# Mutants of a minibinder against the ferric uptake regulation protein

The target was the ferric uptake regulation protein from Rhodobacterales.

Target sequence: MDKLTPIFELRDMLRQLERDVGLDDLSRTERDVLLAAHSLTARVGDAISTEQMRNHALLEPVAQATLYRAIRTLLGHGLLERAGQSKARNYVVRSDLVGKDLQQS

Starting binder sequence: SEEIRRQIEELKSRVREAYEKYKDLSPRLAKVAERLLRFLDRQEKKLVAEPDKELAQAMVKEIAEEVTDILKMMALAASAIRAARANQ

Predicted complex (target, then binder):
Amino acid sequence: MDKLTPIFELRDMLRQLERDVGLDDLSRTERDVLLAAHSLTARVGDAISTEQMRNHALLEPVAQATLYRAIRTLLGHGLLERAGQSKARNYVVRSDLVGKDLQQS
Amino acid sequence: SEEIRRQIEELKSRVREAYEKYKDLSPRLAKVAERLLRFLDRQEKKLVAEPDKELAQAMVKEIAEEVTDILKMMALAASAIRAARANQ
């Protein structure tokens, strides 16, 4: 029995889906930050902190400066949004902006 | 053999639910679900025919993990589409 071909086929489907939702324009680090932020969000609209993100397994090996650059890029795309007026670095995931290309099909 | 069929049917059921949820929301998400169902049909036949039952069970576990990841990404995409349409 071929063990690898079925798994590669499934991973290809996932990669194509990521491309279709517009996440393929992000770096691997930027995608990991977005996925970590989404996974940390208990309810839509809940704010999450940079401290929570730094402690997430996906982001543990990421240098702090690299994390902040990725956050700035996601803010520029509108995929993250600053929460409130506090100087505390809290963010909300804008899941409503993911997948704009899927809406055109 | 019966256990493998049951496990694959459970995965198909989850994919059919996603198809029904998303078919009127996004043709692309519906196509992903259809491709997953065809994939699971093919793998069921191969896994049932596999004489090494421990290998077949390990493959079912790996397939379930990857299918689950695809379903999670589909749910994120669907949430994004719904949110964008609610703002129009």
């Amino acid at each position: 029995m071929d063990k690898l071909t079925p798994i590669f086929e499934l991973r290809d489907m996932l990669r194509q889906l990521e491309r279709d939702v517009g996440l393929d324009d992000l770096s691997r680090t930027e995608r990991d930050v977005l996925l970590a932020a989404h996974s940390l969000t208990a309810r839509v609209g809940d704010a999450i902190s940079t401290e929570q993100m730094r402690n997430h397994a996906l982001l543990e090996p990421v240098a702090q400066a690299t994390l902040y650059r990725a956050i700035r890029t996601l803010l520029g795309h509108g995929l993250l949004e600053r929460a409130g007026q506090s100087k505390a670095r809290n963010y909300v995931v804008r899941s409503d902006l993911v997948g704009k290309d899927l809406q055109q099909s | 053999s019966e256990e493998i069929r049951r496990q694959i049917e459970e995965l198909k059921s989850r994919v059919r639910e996603a198809y029904e949820k998303y078919k009127d929301l996004s043709p692309r998400l519906a196509k992903v679900a259809e491709r997953l169902l065809r994939f699971l049909d093919r793998q069921e036949k191969k896994l049932v025919a596999e004489p090494d039952k421990e290998l077949a069970q390990a493959m079912v576990k790996e397939i379930a993990e990857e299918v689950t990841d695809i379903l999670k990404m589909m749910a994120l995409a669907a949430s994004a589409i719904r949110a964008a349409r609610a703002n129009q």

All structures and binding outcomes were predictions drawn from modeled interfaces, and none was measured.

## E62A+S79D

In binder helix 3, Glu62 lay against target Ile7, while Ser79 had no consistent partner. Computed binding went up, and this mutant became the parent sequence. Ala62 still touched Ile7, and Asp79 formed a hydrogen bond to target His38. A carboxylate suits a histidine donor, so this bond plausibly helped, although neither mutation was tested alone.

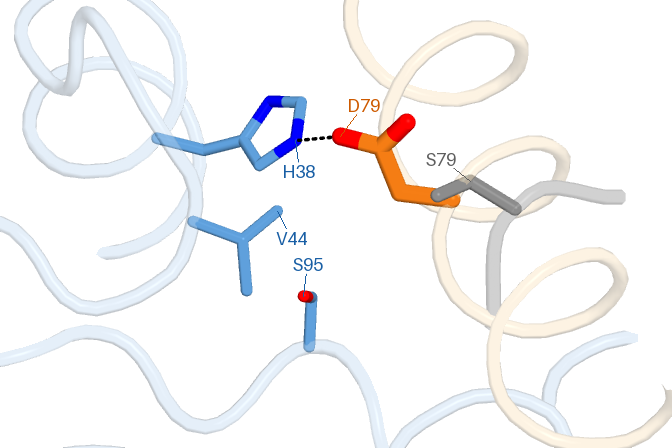
S79D near target His38, Val44 and Ser95, with the old side chain gray, the new one orange and target residues blue. Only one of the repeated predictions is pictured each time, with dashes for its possible hydrogen bonds; some don't hold up in repeat predictions, and the text doesn't count them.

## Q57M+M59L

Binder Gln57 made no lasting target contact, whereas Met59, also in helix 3, touched target Met1, Lys3 and Pro6. The predicted effect was neutral, and the parent sequence was retained. Leu59 reached only Lys3, and several contacts with Met1 disappeared. A new salt bridge from binder Glu50 to Lys3 may have compensated.

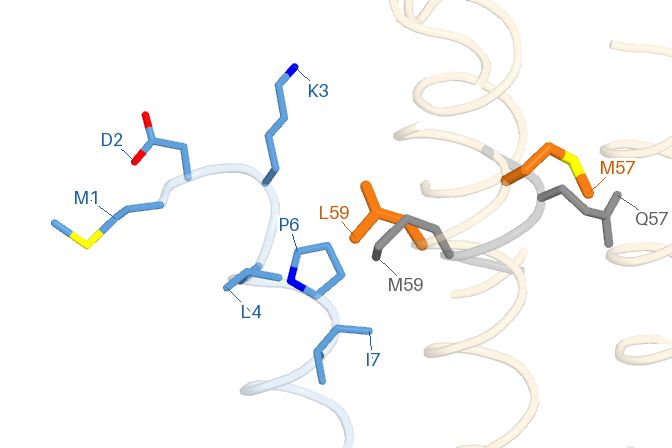
Q57M+M59L, shown with target Met1, Lys3, Pro6 and Ile7.

## A77Y

Ala77, in binder helix 3, only grazed target Val21 and Leu102. With tyrosine there, computed binding went down, and the mutation was discarded. The ring contacted target Leu17, Asp20, Val21 and Leu102, but it probably crowded a space better suited to a methyl group.

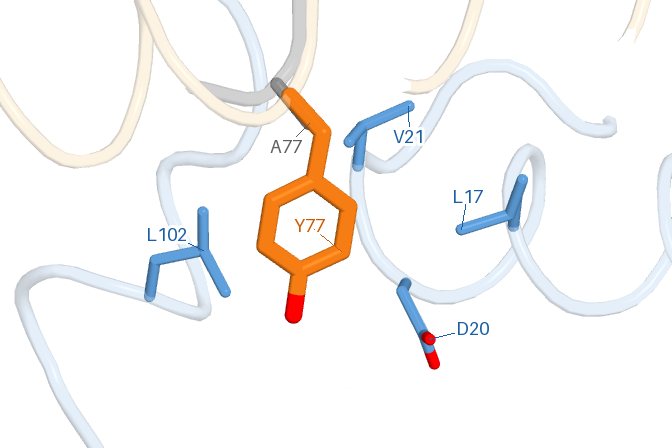
A77Y among target Leu17, Asp20, Val21 and Leu102.

## D79N+I81V

Binder Asp79 was hydrogen-bonded to target His38, and nearby Ile81 rested on target Leu102. The pair had a negative predicted effect and was dropped. Asn79 preserved the hydrogen bond, while Val81 only brushed target Leu102 and Gln103. Either the missing charge or the shorter hydrophobic side chain could have been responsible.

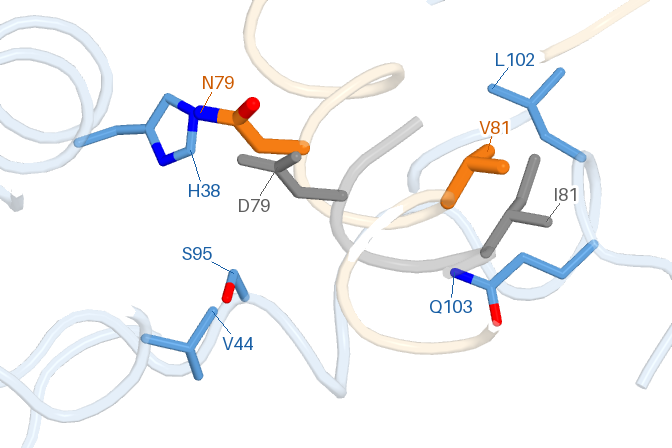
D79N+I81V with target His38, Ser95, Leu102 and Gln103.

## E50L+D79L

Glu50, in a binder loop, touched target Met1, and binder Asp79 bonded to target His38. Computed binding fell, so the parent sequence stood. Both leucines stayed against the same partners, but Leu79 could not form a hydrogen bond. That loss was a likely contributor, although binder Leu55 and Met59 also lost contact with Met1.

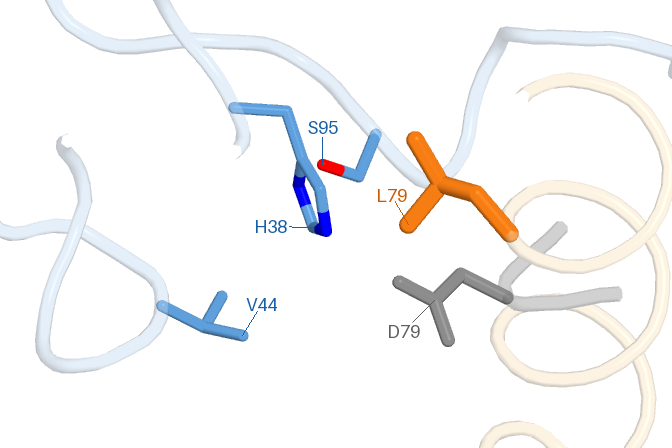
D79L beside target His38, Val44 and Ser95.

## K72G+D79A

In binder helix 3, Lys72 leaned on target Leu35, and Asp79 engaged target His38. The predicted effect was negative, and neither mutation was kept. Gly72 and Ala79 scarcely reached those partners, and binder Met73 also lost Leu35. Reduced packing, the absent hydrogen bond and the poor helix propensity of glycine were all possible causes.

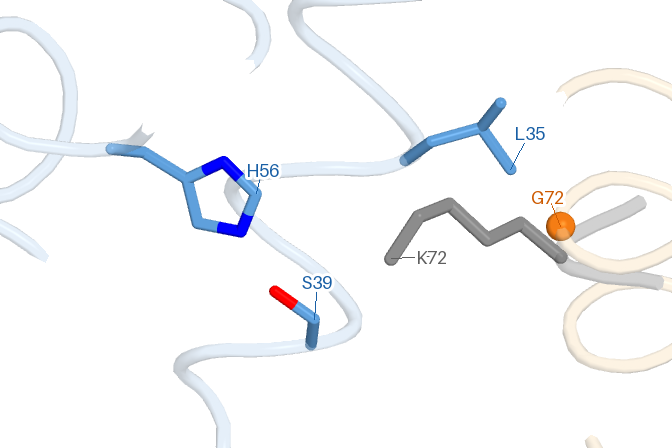
K72G near target Leu35, Ser39 and His56.

## L76T

Leu76, in binder helix 3, sat among target Leu34, Leu35, His38, Ser95 and Val98. Computed binding went down sharply, and the leucine was retained. Of those partners, Thr76 kept only Leu35. This single mutation suggested that the largely hydrophobic pocket was an anchor point, which a short, polar, β-branched residue could not fill.

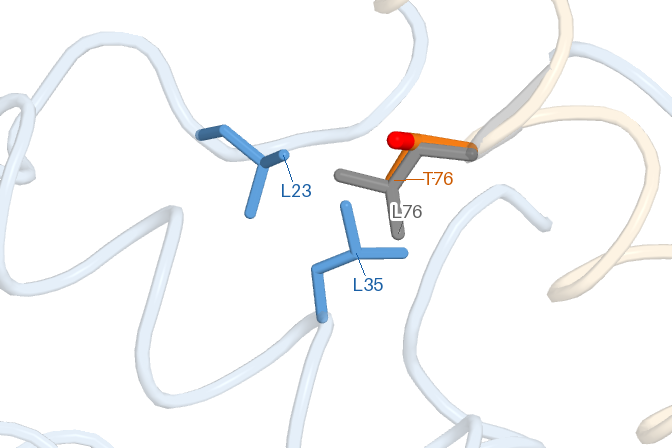
L76T with target Leu23 and Leu35, the old binder superimposed on the new pose.

## R28G+L47F

At opposite ends of binder helix 2, Arg28 contacted target Leu102 and Leu47 contacted target Met1. Computed binding was essentially unchanged, and the mutant was set aside. Phe47 still touched Met1, while Gly28 had no regular partner. The binder's Arg28 contact appeared dispensable, unless the phenylalanine offset its loss.

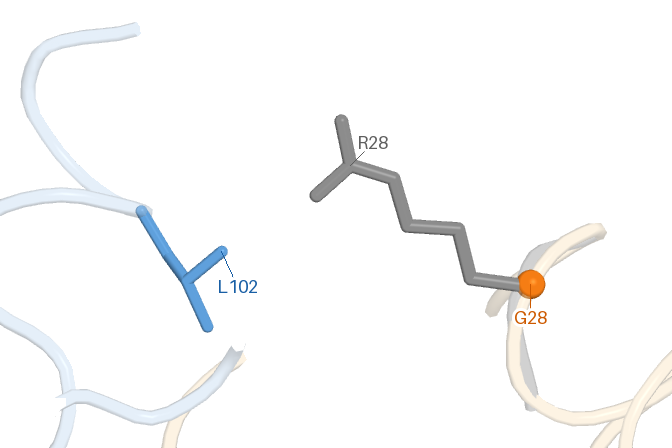
R28G shown with target Leu102.

## Q7A+K72L

Gln7, in binder helix 1, lay outside the interface, and binder Lys72 touched target Leu35. The predicted effect was strongly positive, and both mutations entered the parent sequence. Ala7 remained without a partner, whereas Leu72 contacted target Leu58 as well as Leu35. Placing a hydrophobic side chain between these leucines, instead of a charged one, was the likelier explanation, but helix stabilization by Ala7 was not excluded.

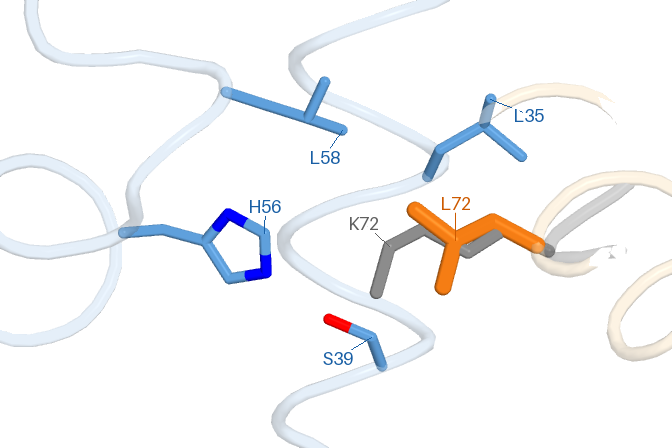
K72L with target Leu35, Ser39, His56 and Leu58.

## F39L

Phe39, in binder helix 2, covered target Pro6, Glu9 and Leu10. Leucine left computed binding about level and was not adopted. It kept Glu9 and Leu10 but lost Pro6, suggesting that a smaller hydrophobic residue could do much the same job as the ring.

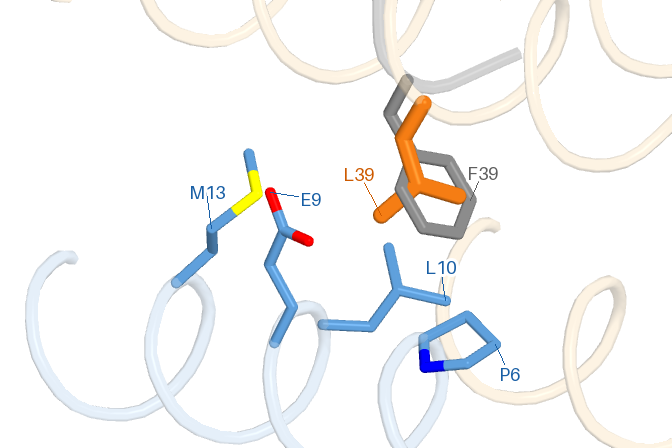
F39L against target Pro6, Glu9, Leu10 and Met13.

## A75T+A80Q

In binder helix 3, Ala75 lightly contacted target His38, and Ala80 sat against target Val98. A large drop in computed binding followed, and both alanines were retained. Thr75 gained a hydrogen bond to His38 and Gln80 still touched Val98, but binder Leu76 lost target Ser95. The larger side chains may have disturbed the fit around Leu76, although the contacts did not explain the size of the drop.

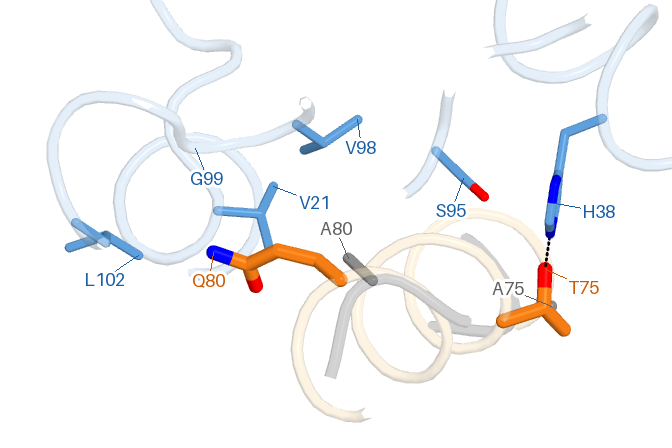
A75T+A80Q with target His38, Ser95, Val98 and Leu102.

## R28H+L36F

Binder Arg28 now only skimmed target Asp20, Leu102 and Ser105, while Leu36, further along helix 2, touched target Met13. This mutant had a strongly negative predicted effect and was rejected. His28 bonded to Asp20 and touched Leu102. Phe36 added target Leu10, which binder Val67 and Ile70 both lost. The ring may have displaced helix 3 from Leu10, though its effect was not separated from that of His28.

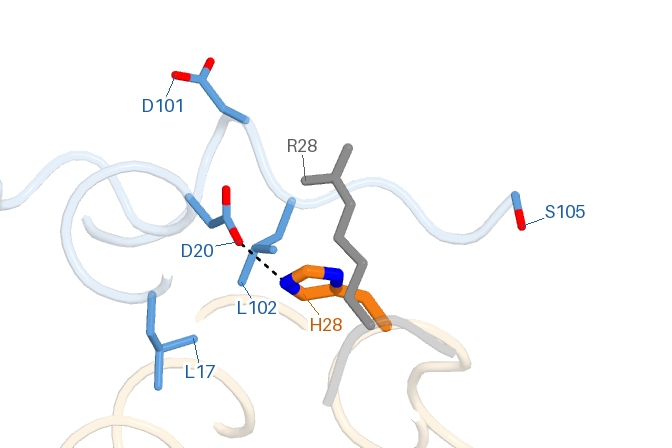
R28H near target Leu17, Asp20, Leu102 and Ser105.

## F39L+Q43R

Binder Phe39 and Gln43, a helical turn apart, both touched target Pro6, and Phe39 also met target Glu9 and Leu10. No appreciable change in computed binding resulted, and the parent sequence stayed. Leu39 and Arg43 kept these same partners. Since F39L alone had been neutral, the arginine, which formed no salt bridge with the target, seemed to add little.

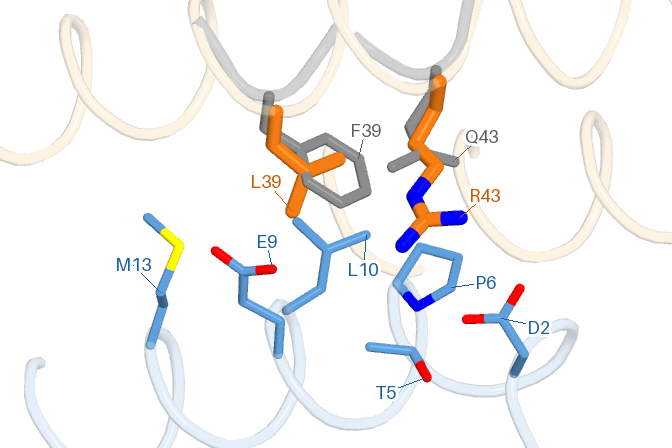
F39L+Q43R with target Asp2, Pro6, Glu9 and Leu10.

## L76N+I81Y

Binder Leu76 occupied the pocket formed by target Leu34, Leu35, His38, Ser95 and Val98, and binder Ile81 touched target Leu102. Computed binding fell steeply, and the mutant was discarded. It could not be placed reliably on the target, so its contacts were unknown. A polar residue at position 76 was the suspected cause, given L76T, but the bulk of Tyr81 could also have mattered.

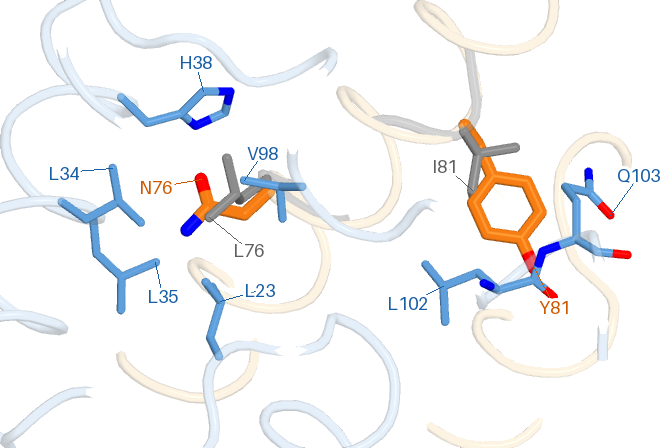
L76N+I81Y overlaid on the earlier design's pose, with target Leu34, Leu35, His38, Val98 and Leu102.

## M59I+D79Y

Binder Met59 lay against target Lys3 and Pro6, and binder Asp79 held its bond to target His38. The predicted effect was negative, leaving the parent sequence in place. Ile59 touched target Met1 and Lys3, and Tyr79 contacted target His38 and Ser95 without a hydrogen bond. The result resembled the other replacements of Asp79, although the lost salt bridge between binder Asp69 and target Arg31 offered another explanation.

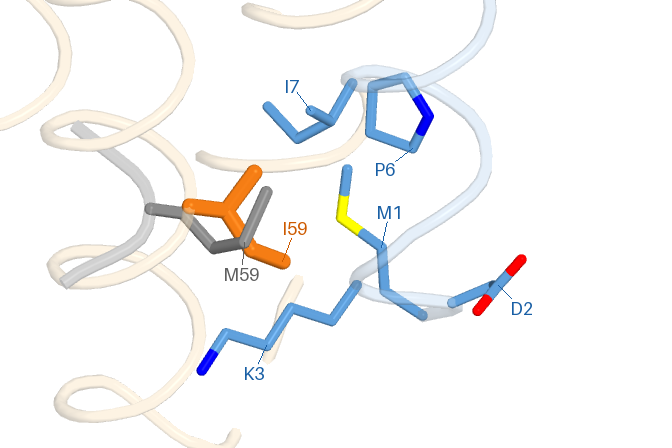
M59I beside target Met1, Lys3, Pro6 and Ile7.

## D69R

Asp69, in binder helix 3, formed salt bridges with the target's Arg28 and Arg31 but lay close to the like charge of target Asp32. Computed binding went up with the charge reversal, which was carried into the parent sequence. Arg69 formed a salt bridge with Asp32 and lay along target Leu14, Arg28 and Leu58. The new pairing and the longer side chain's packing apparently outweighed both the lost bridges and the nearby positive charge of target Arg28.

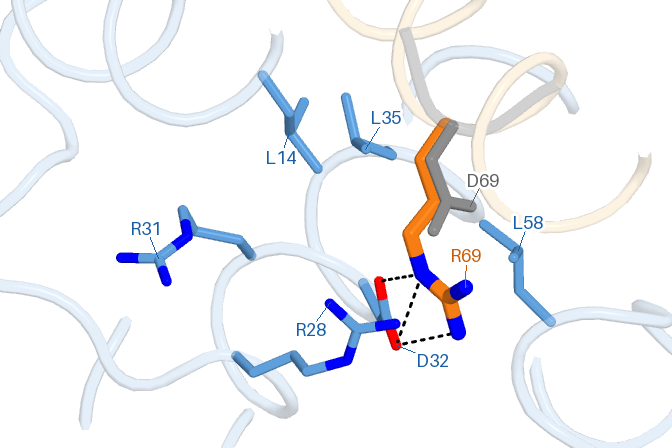
D69R among target Leu14, Arg28, Arg31, Asp32 and Leu58.

## A80Y

Binder Ala80 touched target Val98, and its backbone was hydrogen-bonded to target Gln103. Tyrosine had a negative predicted effect and was not kept. It spread over target Asp96, Val98, Gly99, Lys100 and Gln103, with hydrogen bonds to Gln103 and the Gly99 backbone. These added contacts did not account for the decline, but together with A75T+A80Q the result suggested a preference for a small residue here.

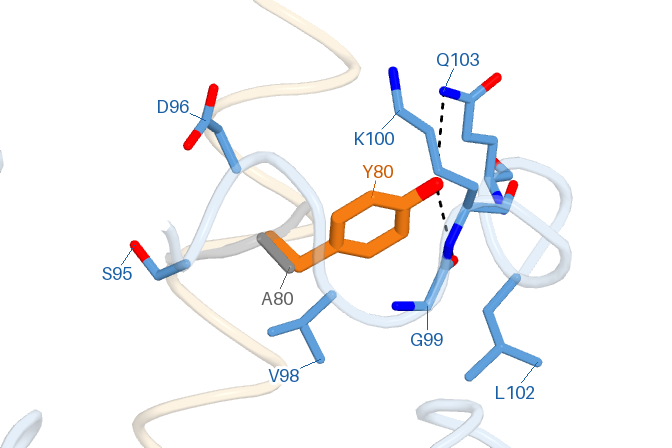
A80Y with target Asp96, Val98, Gly99, Lys100 and Gln103.

## K46Y

Lys46, late in binder helix 2, made only marginal contact with target Met1. Computed binding held steady, and the lysine was retained. Tyr46 found no stable partner, as might be expected at the edge of an interface.

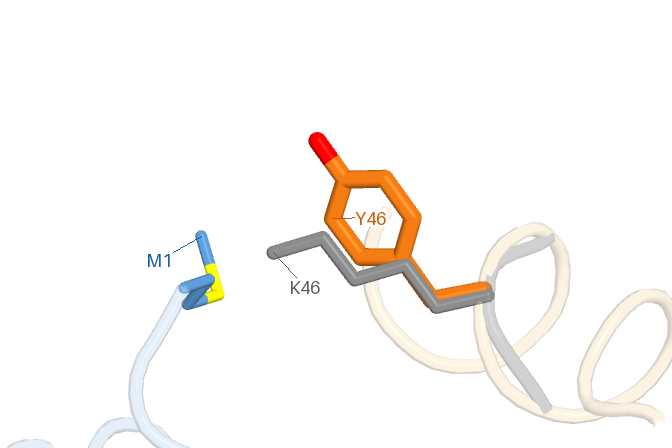
K46Y shown with target Met1.

## Q7A+E62A+D69R+K72L+S79D

The best design combined these five mutations. Its computed binding was far above that of the starting binder, and its interface was predicted with confidence.

Final binder sequence: SEEIRRAIEELKSRVREAYEKYKDLSPRLAKVAERLLRFLDRQEKKLVAEPDKELAQAMVKAIAEEVTRILLMMALAADAIRAARANQ

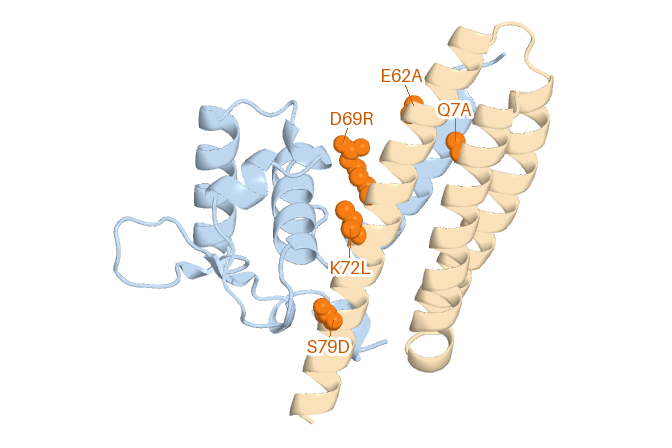
The whole final complex, with the target pale blue, the binder pale orange and side chains that differ from the start as orange spheres.

Overall, the predictions favored a hydrophobic face along binder helix 3. Leu76 was the clearest anchor, filling the pocket around target Leu34, Leu35, His38 and Val98. Binder Leu72 extended this face to target Leu35 and Leu58, and binder Ile81 to target Leu102. Binder Ile63, Val67, Ile70 and Met73 together covered target Leu10, Leu14 and Leu17, though they were never varied. On helix 2, binder Leu36 and Phe39 met target Met13, and leucine served about equally well at position 39.

Beside this face, the predictions favored arginine at binder position 69, paired with target Asp32, and aspartate at 79, bonded to target His38. Every mutant that replaced Asp79 lowered computed binding, although each carried a second mutation. The changes tried at binder positions 43, 46, 47 and 57 brought no predicted gain.

The predictions disfavored short polar residues at binder position 76 and bulky replacements for Ala77 and Ala80, even when these added contacts. On the weaker evidence of paired mutations, they also argued against phenylalanine at 36, histidine at 28, glycine at 72 and threonine at 75.